# Designing a minibinder for a DUF5758 domain-containing protein

Target, the bacterial DUF5758 domain-containing protein: MQCPETGTYTAYKKANNLIVELEIPYDALRSSATSRKCRASKAKVISITDLAGHPAGDRVLSDYAYSPKIEYIVGQTIEIPNFDTNRWRECAPGIHHYITREEAVKHEN

Starting minibinder: GPTYLDLHKDIAKKAKKKGISSVDDLMKFYEEELDKYDLNESIEKGKNYIEVDMYSQNSGKPTEAFRIELDGGNIKVEKVPPQ

The predicted pose of the binder on its target:
């Protein structure tokens, strides 16, 4: 299993070609299976950096074609009320993330 | 603007071009392509098709669903009622 089964951990997600650092709190539901992709029911936004790691402001709007608009704001916690607890549905509802920054940077859009 | 139907048809065209001809490979390809858009979906397999449920972040129910069917070397896409 890719993400820790318990406890608080740091995670990373690409949004609008920036990297969002997330804190997955101890009380978040979390799920992963055989791929490197993980899901969580909630996450606190810690920082936003460009691909090279330089600070890139305090908010980013994830506004890809087809996708729901989600704004990541440093200091705020995002909660997903329809989190899917089936770990084998690796792309089901949840805050999708990677455990390492490098994996998030390599994510293709 | 672009629709989920257009997206699923585009993915099916790519899958056909890559020679995808098994349900397992079709499911894997759809998972990979949809992941590029940070979408929420679940996929179930049937005998010769997959069904893809598309979710919003605010609902416990899928908002749209699609059947992608392998048919004699073609890949057909149909919008279906969500589960």
């Amino acid at each position: 299993m890719q993400c820790p089964e318990t406890g608080t951990y740091t995670a990373y997600k690409k949004a609008n070609n920036l990297i969002v650092e997330l804190e997955i709190p101890y009380d978040a539901l979390r799920s992963s299976a055989t791929s490197r992709k993980c899901r969580a029911s909630k996450a606190k936004v810690i920082s936003i950096t460009d691909l090279a790691g330089h600070p890139a402001g305090d908010r980013v709007l994830s506004d890809y074609a087809y996708s729901p608009k989600i704004e990541y704001i440093v200091g705020q916690t995002i909660e997903i009320p329809n989190f899917d607890t089936n770990r084998w549905r690796e792309c089901a509802p949840g805050i999708h993330h990677y455990i390492t920054r490098e994996e998030a940077v390599k994510h293709e859009n | 603007g672009p629709t989920y139907l257009d997206l699923h048809k585009d993915i099916a065209k790519k899958a056909k071009k890559k020679g995808i001809s098994s349900v397992d490979d079709l499911m894997k390809f759809y998972e990979e392509e949809l992941d590029k858009y940070d979408l929420n979906e679940s996929i179930e397999k049937g005998k010769n098709y997959i069904e893809v449920d598309m979710y919003s972040q605010n609902s416990g129910k899928p908002t749209e669903a699609f059947r992608i069917e392998l048919d004699g070397g073609n890949i057909k896409v149909e919008k279906v009622p969500p589960q």

Every structure and every verdict on binding below was computed, and nothing was measured at the bench.

## Helix 2, the N-terminus and the 56–60 loop

The first variant was D35→W + S56→N, one change near the end of the binder's helix 2 and one in the loop after its second strand. Given this pair, the model would expect binding that is improved over the starting design, so both changes were carried forward. The start had no reliable modelled pose, so its old contacts can't be described. In the new model, W35 lay against the target's K37, C91, H96 and Y98 and hydrogen-bonded to Y98, while N56 only grazed N82. A large aromatic ring probably suits this patch better than a small acid, but the two changes were not separated.

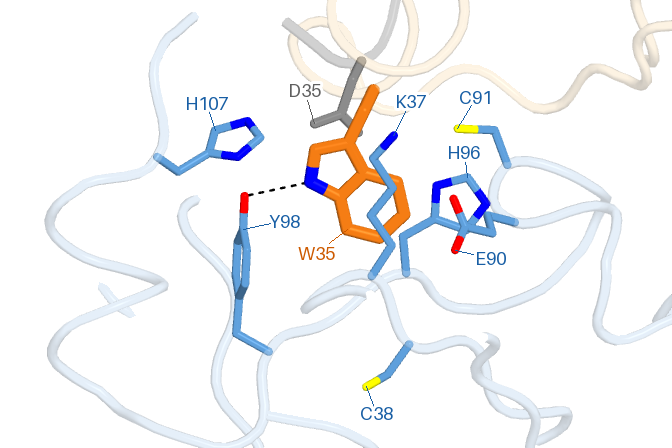
Close-up of D35→W, with the old side chain in gray, the new one in orange and the target's K37, C38, E90, C91, H96, Y98 and H107 in blue. Dashes in these pictures mark polar contacts in a single prediction; only those that persist from model to model count as bonds in the text.

Next came P2→V + Q57→P, pairing the binder's N-terminal loop with the 56–60 loop. With both in place, the binder was predicted to bind the target more readily, and this variant became the parent. P2 had rested on the target's Y66; V2 merely brushed A65. Q57 had skimmed I80 and N82, whereas P57 settled against P68 and I70. The whole pose shifted too: binder E31 moved off the target's like-charged E90 and onto C91, and binder D38 gained a hydrogen bond to Y72. Proline's nonpolar ring may suit the P68 and I70 surface, though the shared gain can't be assigned to it from this variant alone.

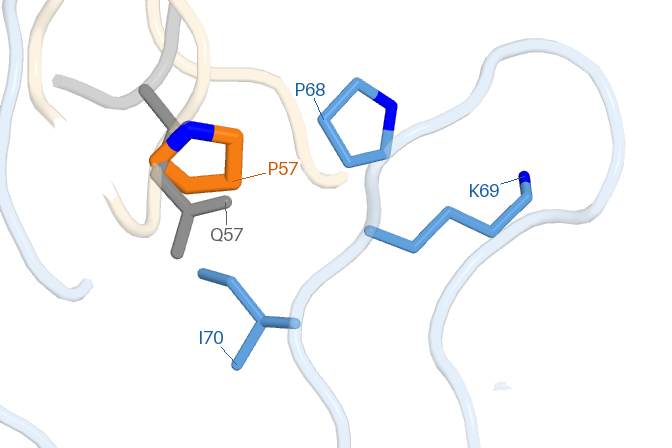
Close-up of Q57→P beside the target's P68, K69 and I70.

K36→E reversed a charge on helix 2. It seems that this variant would bind the target less strongly than the parent, which therefore stayed in place. K36 had formed a salt bridge with the target's E108, and its backbone had hydrogen-bonded to H107. E36 kept the backbone bond and touched more of the chain end, reaching H107, E108 and N109, with side-chain hydrogen bonds to H107 and to the backbone of E108. The likely cost was charge: an acid now faced E108 where a base had paired with it.

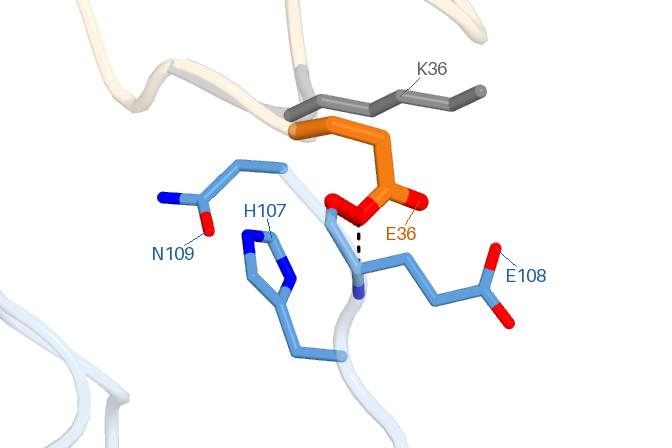
Close-up of K36→E beside the target's H107, E108 and N109.

G60→D put an acidic side chain into the 56–60 loop. Given that change, the model would expect binding that is greatly diminished, and the parent was kept. G60 had only skimmed the target's P81 and N82, so little direct contact was at stake. The variant gave no pose clear enough to show where D60 would sit. Glycine is the smallest and most flexible residue, and this tight spot may depend on that.

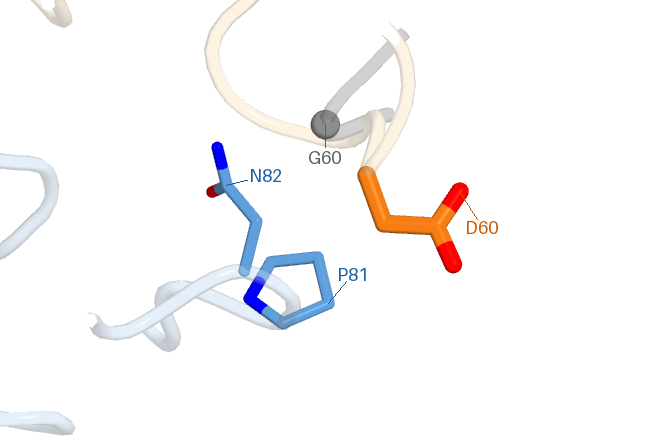
Close-up of G60→D beside the target's P81 and N82.

## The first strand and its neighbors

N40→Q lengthened an amide side chain at the start of the binder's strand 1. The binder was now predicted to bind the target far more readily, and Q40 was carried forward. N40 had hydrogen-bonded to the target's N82 and touched P93. Q40 gave up both contacts, lying against I80 instead, with its side chain hydrogen-bonded to the backbone of G94. The backbone of binder G60 also picked up a hydrogen bond to N82. Glutamine keeps the same polar group on a longer chain, and that extra reach plausibly made the exchange possible.

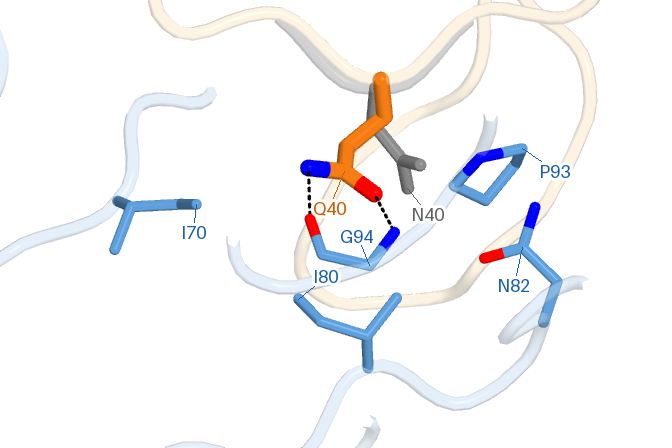
Close-up of N40→Q beside the target's I70, I80, N82, P93 and G94.

E31→R + N58→F combined a charge reversal on helix 2 with an aromatic residue in the 56–60 loop. It seems that this variant would bind the target much less strongly than the parent, so neither change was kept. E31 had rested against the target's C91; R31 only grazed C91, K37 and W88. N58 had skimmed K69 and P81, while F58 found a firmer contact with I78. That added contact did not rescue the prediction, and the pair leaves open which change did the harm.

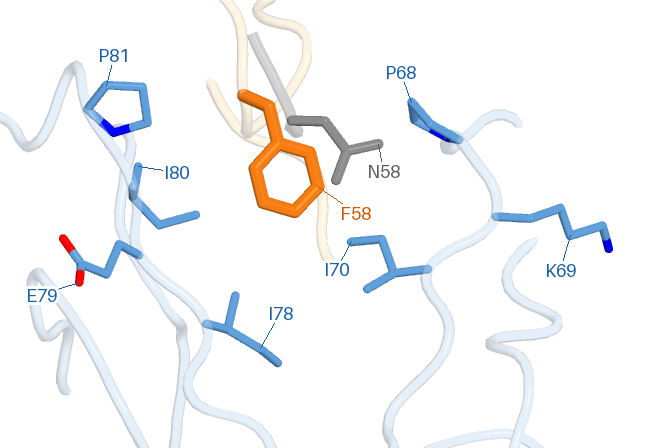
Close-up of N58→F beside the target's P68, K69, I70, I78, E79, I80 and P81.

G1→R + E44→R added positive charge at the N-terminus and on strand 1. Given both, the model would expect binding that is greatly diminished, and the parent stood. Residue 1 had no steady contact with the target before or after. E44, however, had formed a salt bridge with the target's R89, and R44 held on to nothing. Binder I43 gained a contact with C91. Two arginines would repel each other, so losing the E44 pairing is the likelier problem, although G1→R was not tested apart from it.

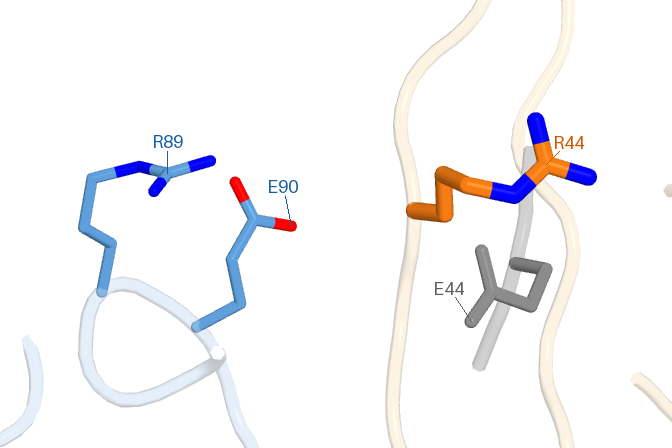
Close-up of E44→R beside the target's R89 and E90.

Y4→F + E41→L removed a hydroxyl from helix 1 and a charge from strand 1. With these changes, the binder was predicted to bind the target far less readily, and the parent was retained. F4 still lay against the target's Y66, as Y4 had. L41 still touched C91 and even gained a backbone-to-backbone hydrogen bond with it. The losses appeared elsewhere: binder E31 left C91 and came near the like-charged E90, Y37 lost Y64, and D38 lost its hydrogen bond to Y72. The contacts at the two changed positions don't explain the drop.

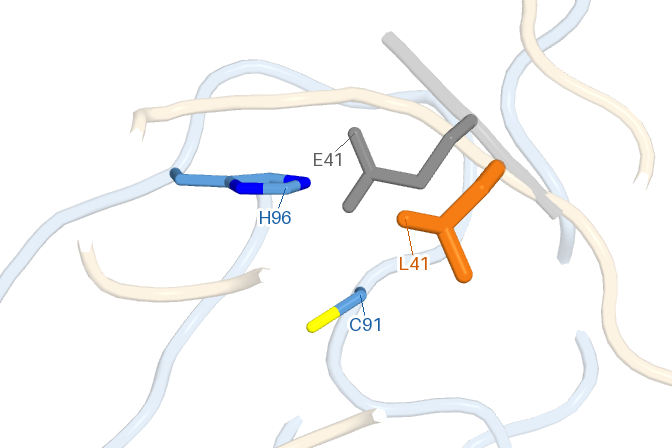
Close-up of E41→L beside the target's C91 and H96.

E41→D + G60→E shortened one acid on strand 1 and introduced another in the 56–60 loop. It seems that this variant would bind the target much less strongly than the parent, which remained. E41 had rested on the target's C91; the shorter D41 only brushed C91, A92 and P93. E60 touched P81, but the backbone hydrogen bond from G60 to N82 was gone. Binder Q40 also lost I80, while Y55 gained N82. A shorter side chain may reach this patch less well, but the two changes share the blame.

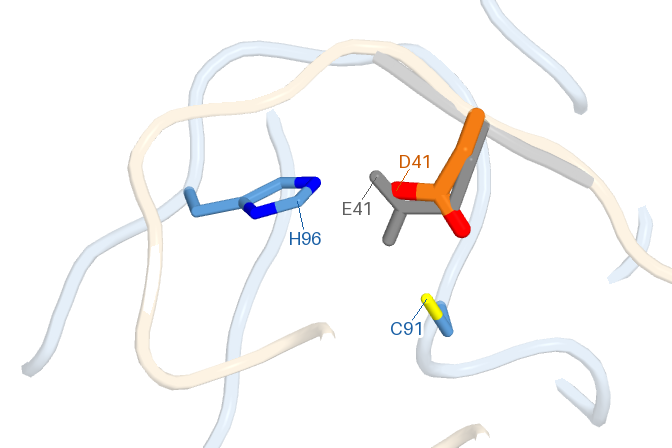
Close-up of E41→D beside the target's C91 and H96.

## From helix 2 across to the loops

K36→E was tried again, now with Q40 in the parent. Given this change, the model would expect binding that is greatly diminished, and K36 stayed. It had held a salt bridge with the target's E108, contacts with E108 and N109, and a backbone hydrogen bond to H107. E36 lost the salt bridge and that backbone bond, keeping contact with H107 and N109 and a side-chain hydrogen bond to the backbone of N109. Neighboring W35 gave up its hydrogen bond to Y98 and leaned toward H97 and H107. As before, an acid near E108 looks like the wrong charge.

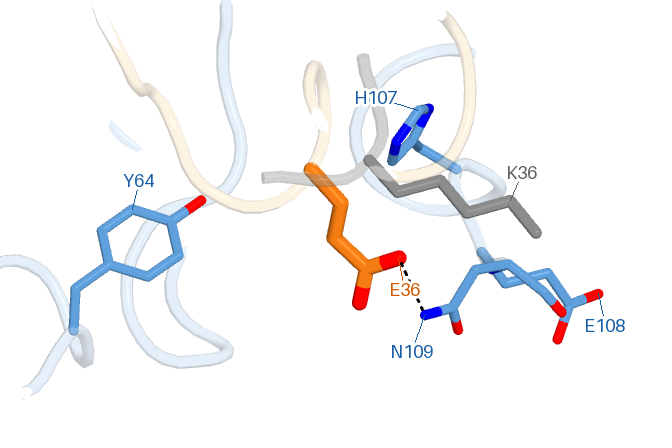
Close-up of K36→E beside the target's Y64, H107, E108 and N109.

L39→I swapped one greasy side chain for another in the loop before strand 1. The binder was now predicted to bind the target far less readily, so L39 was kept. Both residues merely grazed the target's H96. Around them, binder D38 traded its hydrogen bond to Y72 for one to H96, Q40 lost I80, and Y37 lost Y64, while Y4 gained a hydrogen bond to the backbone of Y66. Direct contact at position 39 doesn't explain so large a drop.

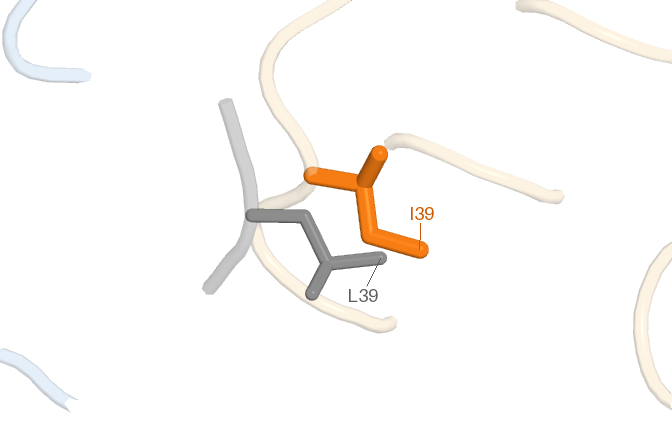
Close-up of L39→I, with no target residue close enough to be drawn.

G60→K placed a long basic side chain in the 56–60 loop. It seems that this variant would bind the target much less strongly than the parent, and G60 remained. K60 did make contact, lying against the target's P81 and N82, and binder Y55 also reached N82. But the backbone hydrogen bond from position 60 to N82 disappeared, as did the distant salt bridge between binder K36 and E108. Acidic and basic replacements have both fared badly here, so the loss of glycine itself is a better suspect than charge.

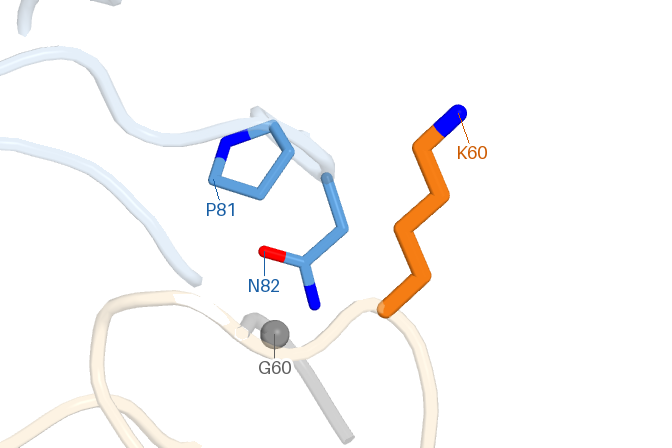
Close-up of G60→K beside the target's P81 and N82.

E31→R tested the helix 2 charge reversal by itself. Given this change, the model would expect binding that is greatly diminished, and E31 was retained. R31 still rested against the target's C91, just as E31 had. The one recorded loss lay next door, where the backbone of binder K36 no longer hydrogen-bonded to H107. The contacts at position 31 therefore don't account for the result.

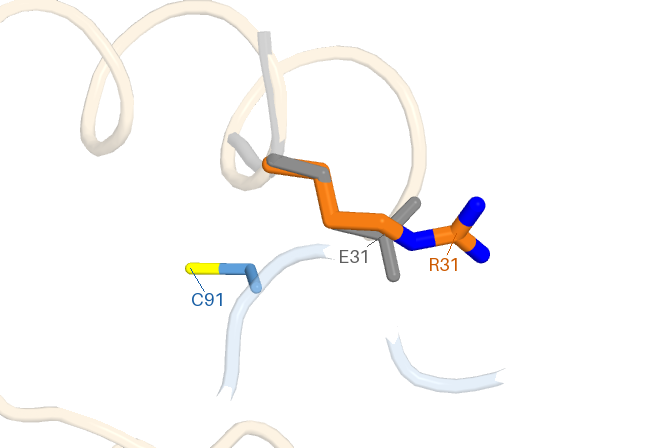
Close-up of E31→R beside the target's C91.

Y4→I + N58→I put branched, nonpolar side chains on helix 1 and in the 56–60 loop. With both, the binder was predicted to bind the target far less readily, and the parent was unchanged. Y4 had lain against the target's Y66; I4 only brushed it. I58 skimmed K69 and P81 as N58 had, adding a light touch on I70. Farther off, D38 lost its hydrogen bond to Y72 and Q40 lost I80. Losing the aromatic ring at position 4 may have weakened the hold on Y66, but N58→I was changed alongside it.

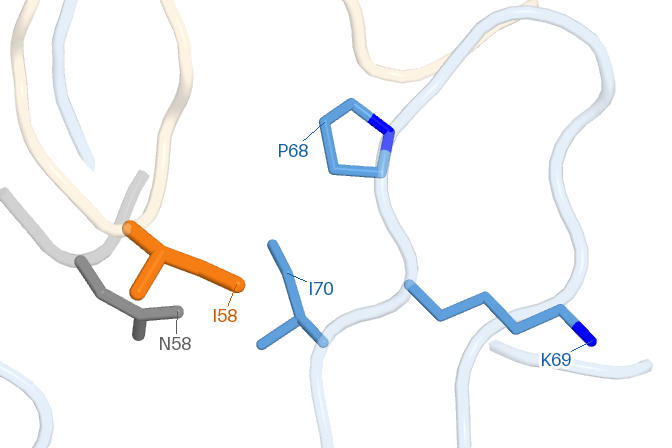
Close-up of N58→I beside the target's P68, K69 and I70.

## The N-terminus, helix 1 and the acidic residues

V2→P restored the starting residue in the N-terminal loop. It seems that this variant would bind the target more strongly than the parent, and P2 was carried forward. V2 had only skimmed the target's Y66, whereas P2 rested against both A65 and Y66. Binder Y37 lost its contact with Y64 in exchange. Proline's nonpolar ring seems a good partner for this surface. The result also hints that the earlier gain from P2→V + Q57→P owed more to P57 than to V2.

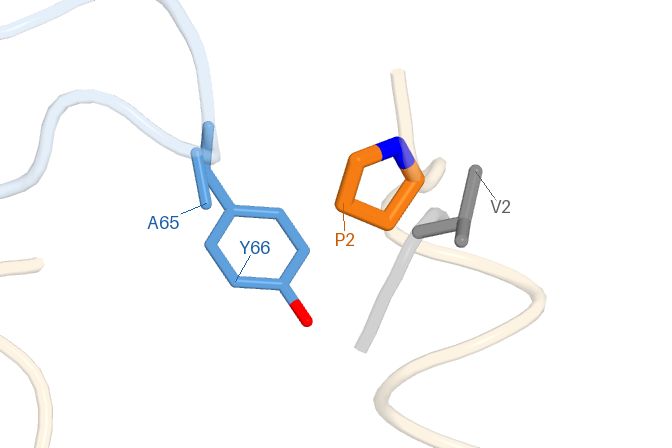
Close-up of V2→P beside the target's A65 and Y66.

E31→L + E32→F replaced two neighboring acids on helix 2 with nonpolar residues. Given the pair, the model would expect binding that is greatly diminished, so both acids stayed. E31 had rested on the target's C91, and E32 had formed a salt bridge with K37. The variant had no dependable pose from which to read new contacts. Phenylalanine carries no charge to pair with K37, a plausible part of the loss, but the two changes can't be told apart.

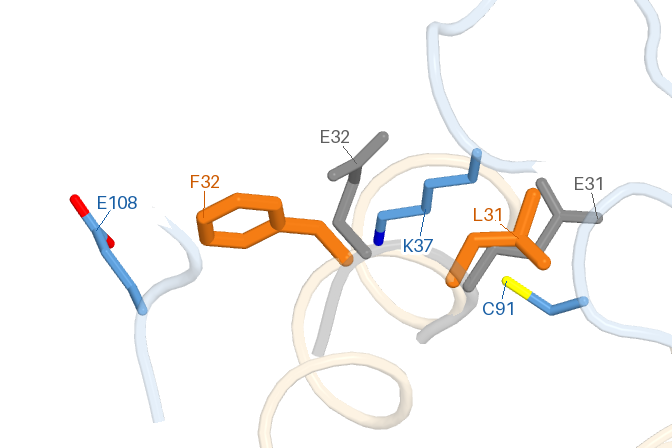
Close-up of E31→L and E32→F beside the target's K37, C91 and E108.

Y4→A + E32→L cut back a tyrosine on helix 1 and removed an acid from helix 2. The binder was now predicted to bind the target far less readily, and the parent was kept. Y4 had lain against the target's Y66 and S67, its side chain hydrogen-bonded to the backbone of S67, while E32 paired with K37. No trustworthy pose emerged for the variant. Alanine has neither ring nor hydroxyl and leucine has no charge, so both original interactions were put at risk together.

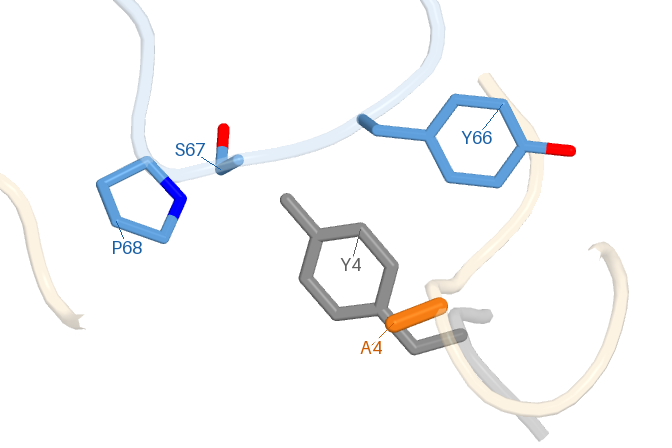
Close-up of Y4→A, laid onto the parent's pose, beside the target's Y66, S67 and P68.

D38→A trimmed an acid in the loop between helix 2 and strand 1. It seems that this variant would bind the target much less strongly than the parent, which kept D38. That residue had formed a salt bridge with the target's K13, hydrogen-bonded to Y72 and touched S62. The variant's pose was too uncertain to interpret. Alanine can make neither the salt bridge nor the side-chain hydrogen bond, which probably explains much of the loss.

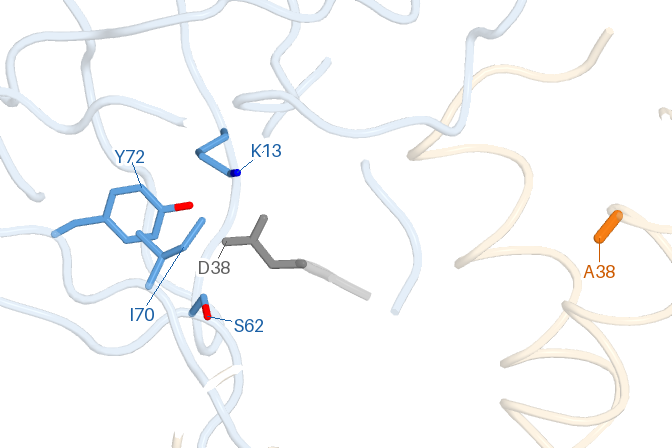
Close-up of D38→A, laid onto the parent's pose, beside the target's K13, S62, I70 and Y72.

Y4→F + E32→D made two conservative changes on the two helices. Given both, the model would expect binding that is greatly diminished, and neither was adopted. F4 still lay against the target's Y66 and S67 but lost the hydrogen bond to the backbone of S67. D32 kept the salt bridge with K37. The pose shifted, and binder P57 lost K69. The missing hydroxyl at position 4 is a possible cause, though the pairing prevents a firm verdict.

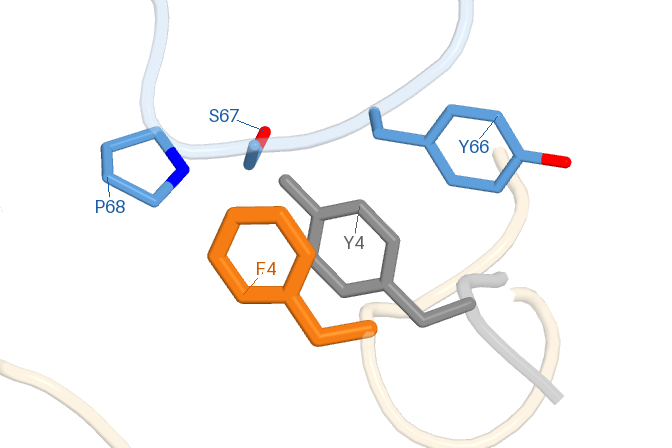
Close-up of Y4→F beside the target's Y66, S67 and P68.

## The best design

The best design was the V2→P variant. It differs from the start by D35→W, N40→Q, S56→N and Q57→P, with P2 back in its original place, and it is predicted to bind far better than the start.

Final minibinder: GPTYLDLHKDIAKKAKKKGISSVDDLMKFYEEELWKYDLQESIEKGKNYIEVDMYNPNSGKPTEAFRIELDGGNIKVEKVPPQ

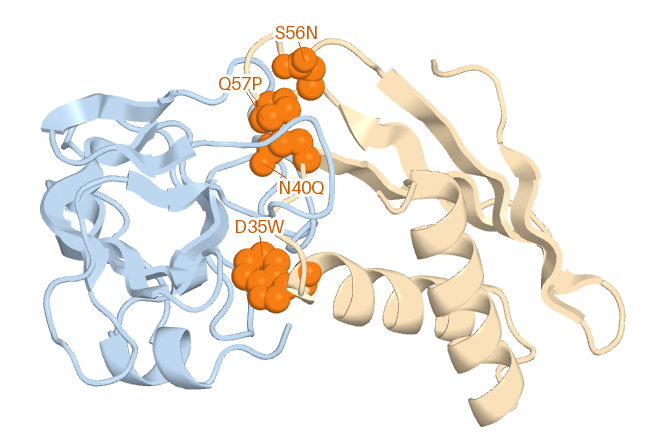
The whole final complex, with the target in pale blue, the binder in pale orange and the side chains that differ from the start as orange spheres.

## What this target wants from a binder

The predictions favor a binder that meets this surface with well-placed charges, a few nonpolar contacts and one glycine left alone. The clearest charge lessons come from single changes. Binder position 36 needs a base for the target's E108, and an acid there lost ground twice. Position 38 needs an acid for K13 and Y72. Acids at 32 and 44 match K37 and R89, but their replacements were tested only in company, so their individual weight is less certain.

Position 40 favors glutamine over asparagine, with contacts to I80 and the backbone of G94. Position 2 favors proline over valine against A65 and Y66. Proline at 57 and tryptophan at 35 suit their surroundings in the model, though each arrived with a partner. Tyrosine at 4 offers both a ring for Y66 and a hydrogen bond to S67; every variant that replaced it did far worse, always with a second change present.

Position 60 is best left as glycine: aspartate and lysine each failed alone in the predictions, and glutamate did so alongside E41→D. Glutamate at 31 and leucine at 39 also deserve caution, since single changes to arginine and isoleucine were costly for reasons the contacts don't reveal. Glutamate at 41 is worth keeping too, if more tentatively. Above all, the predictions advise against judging a change by added contact alone: E36, K60 and F58 all gained some, and all belonged to variants expected to bind less well.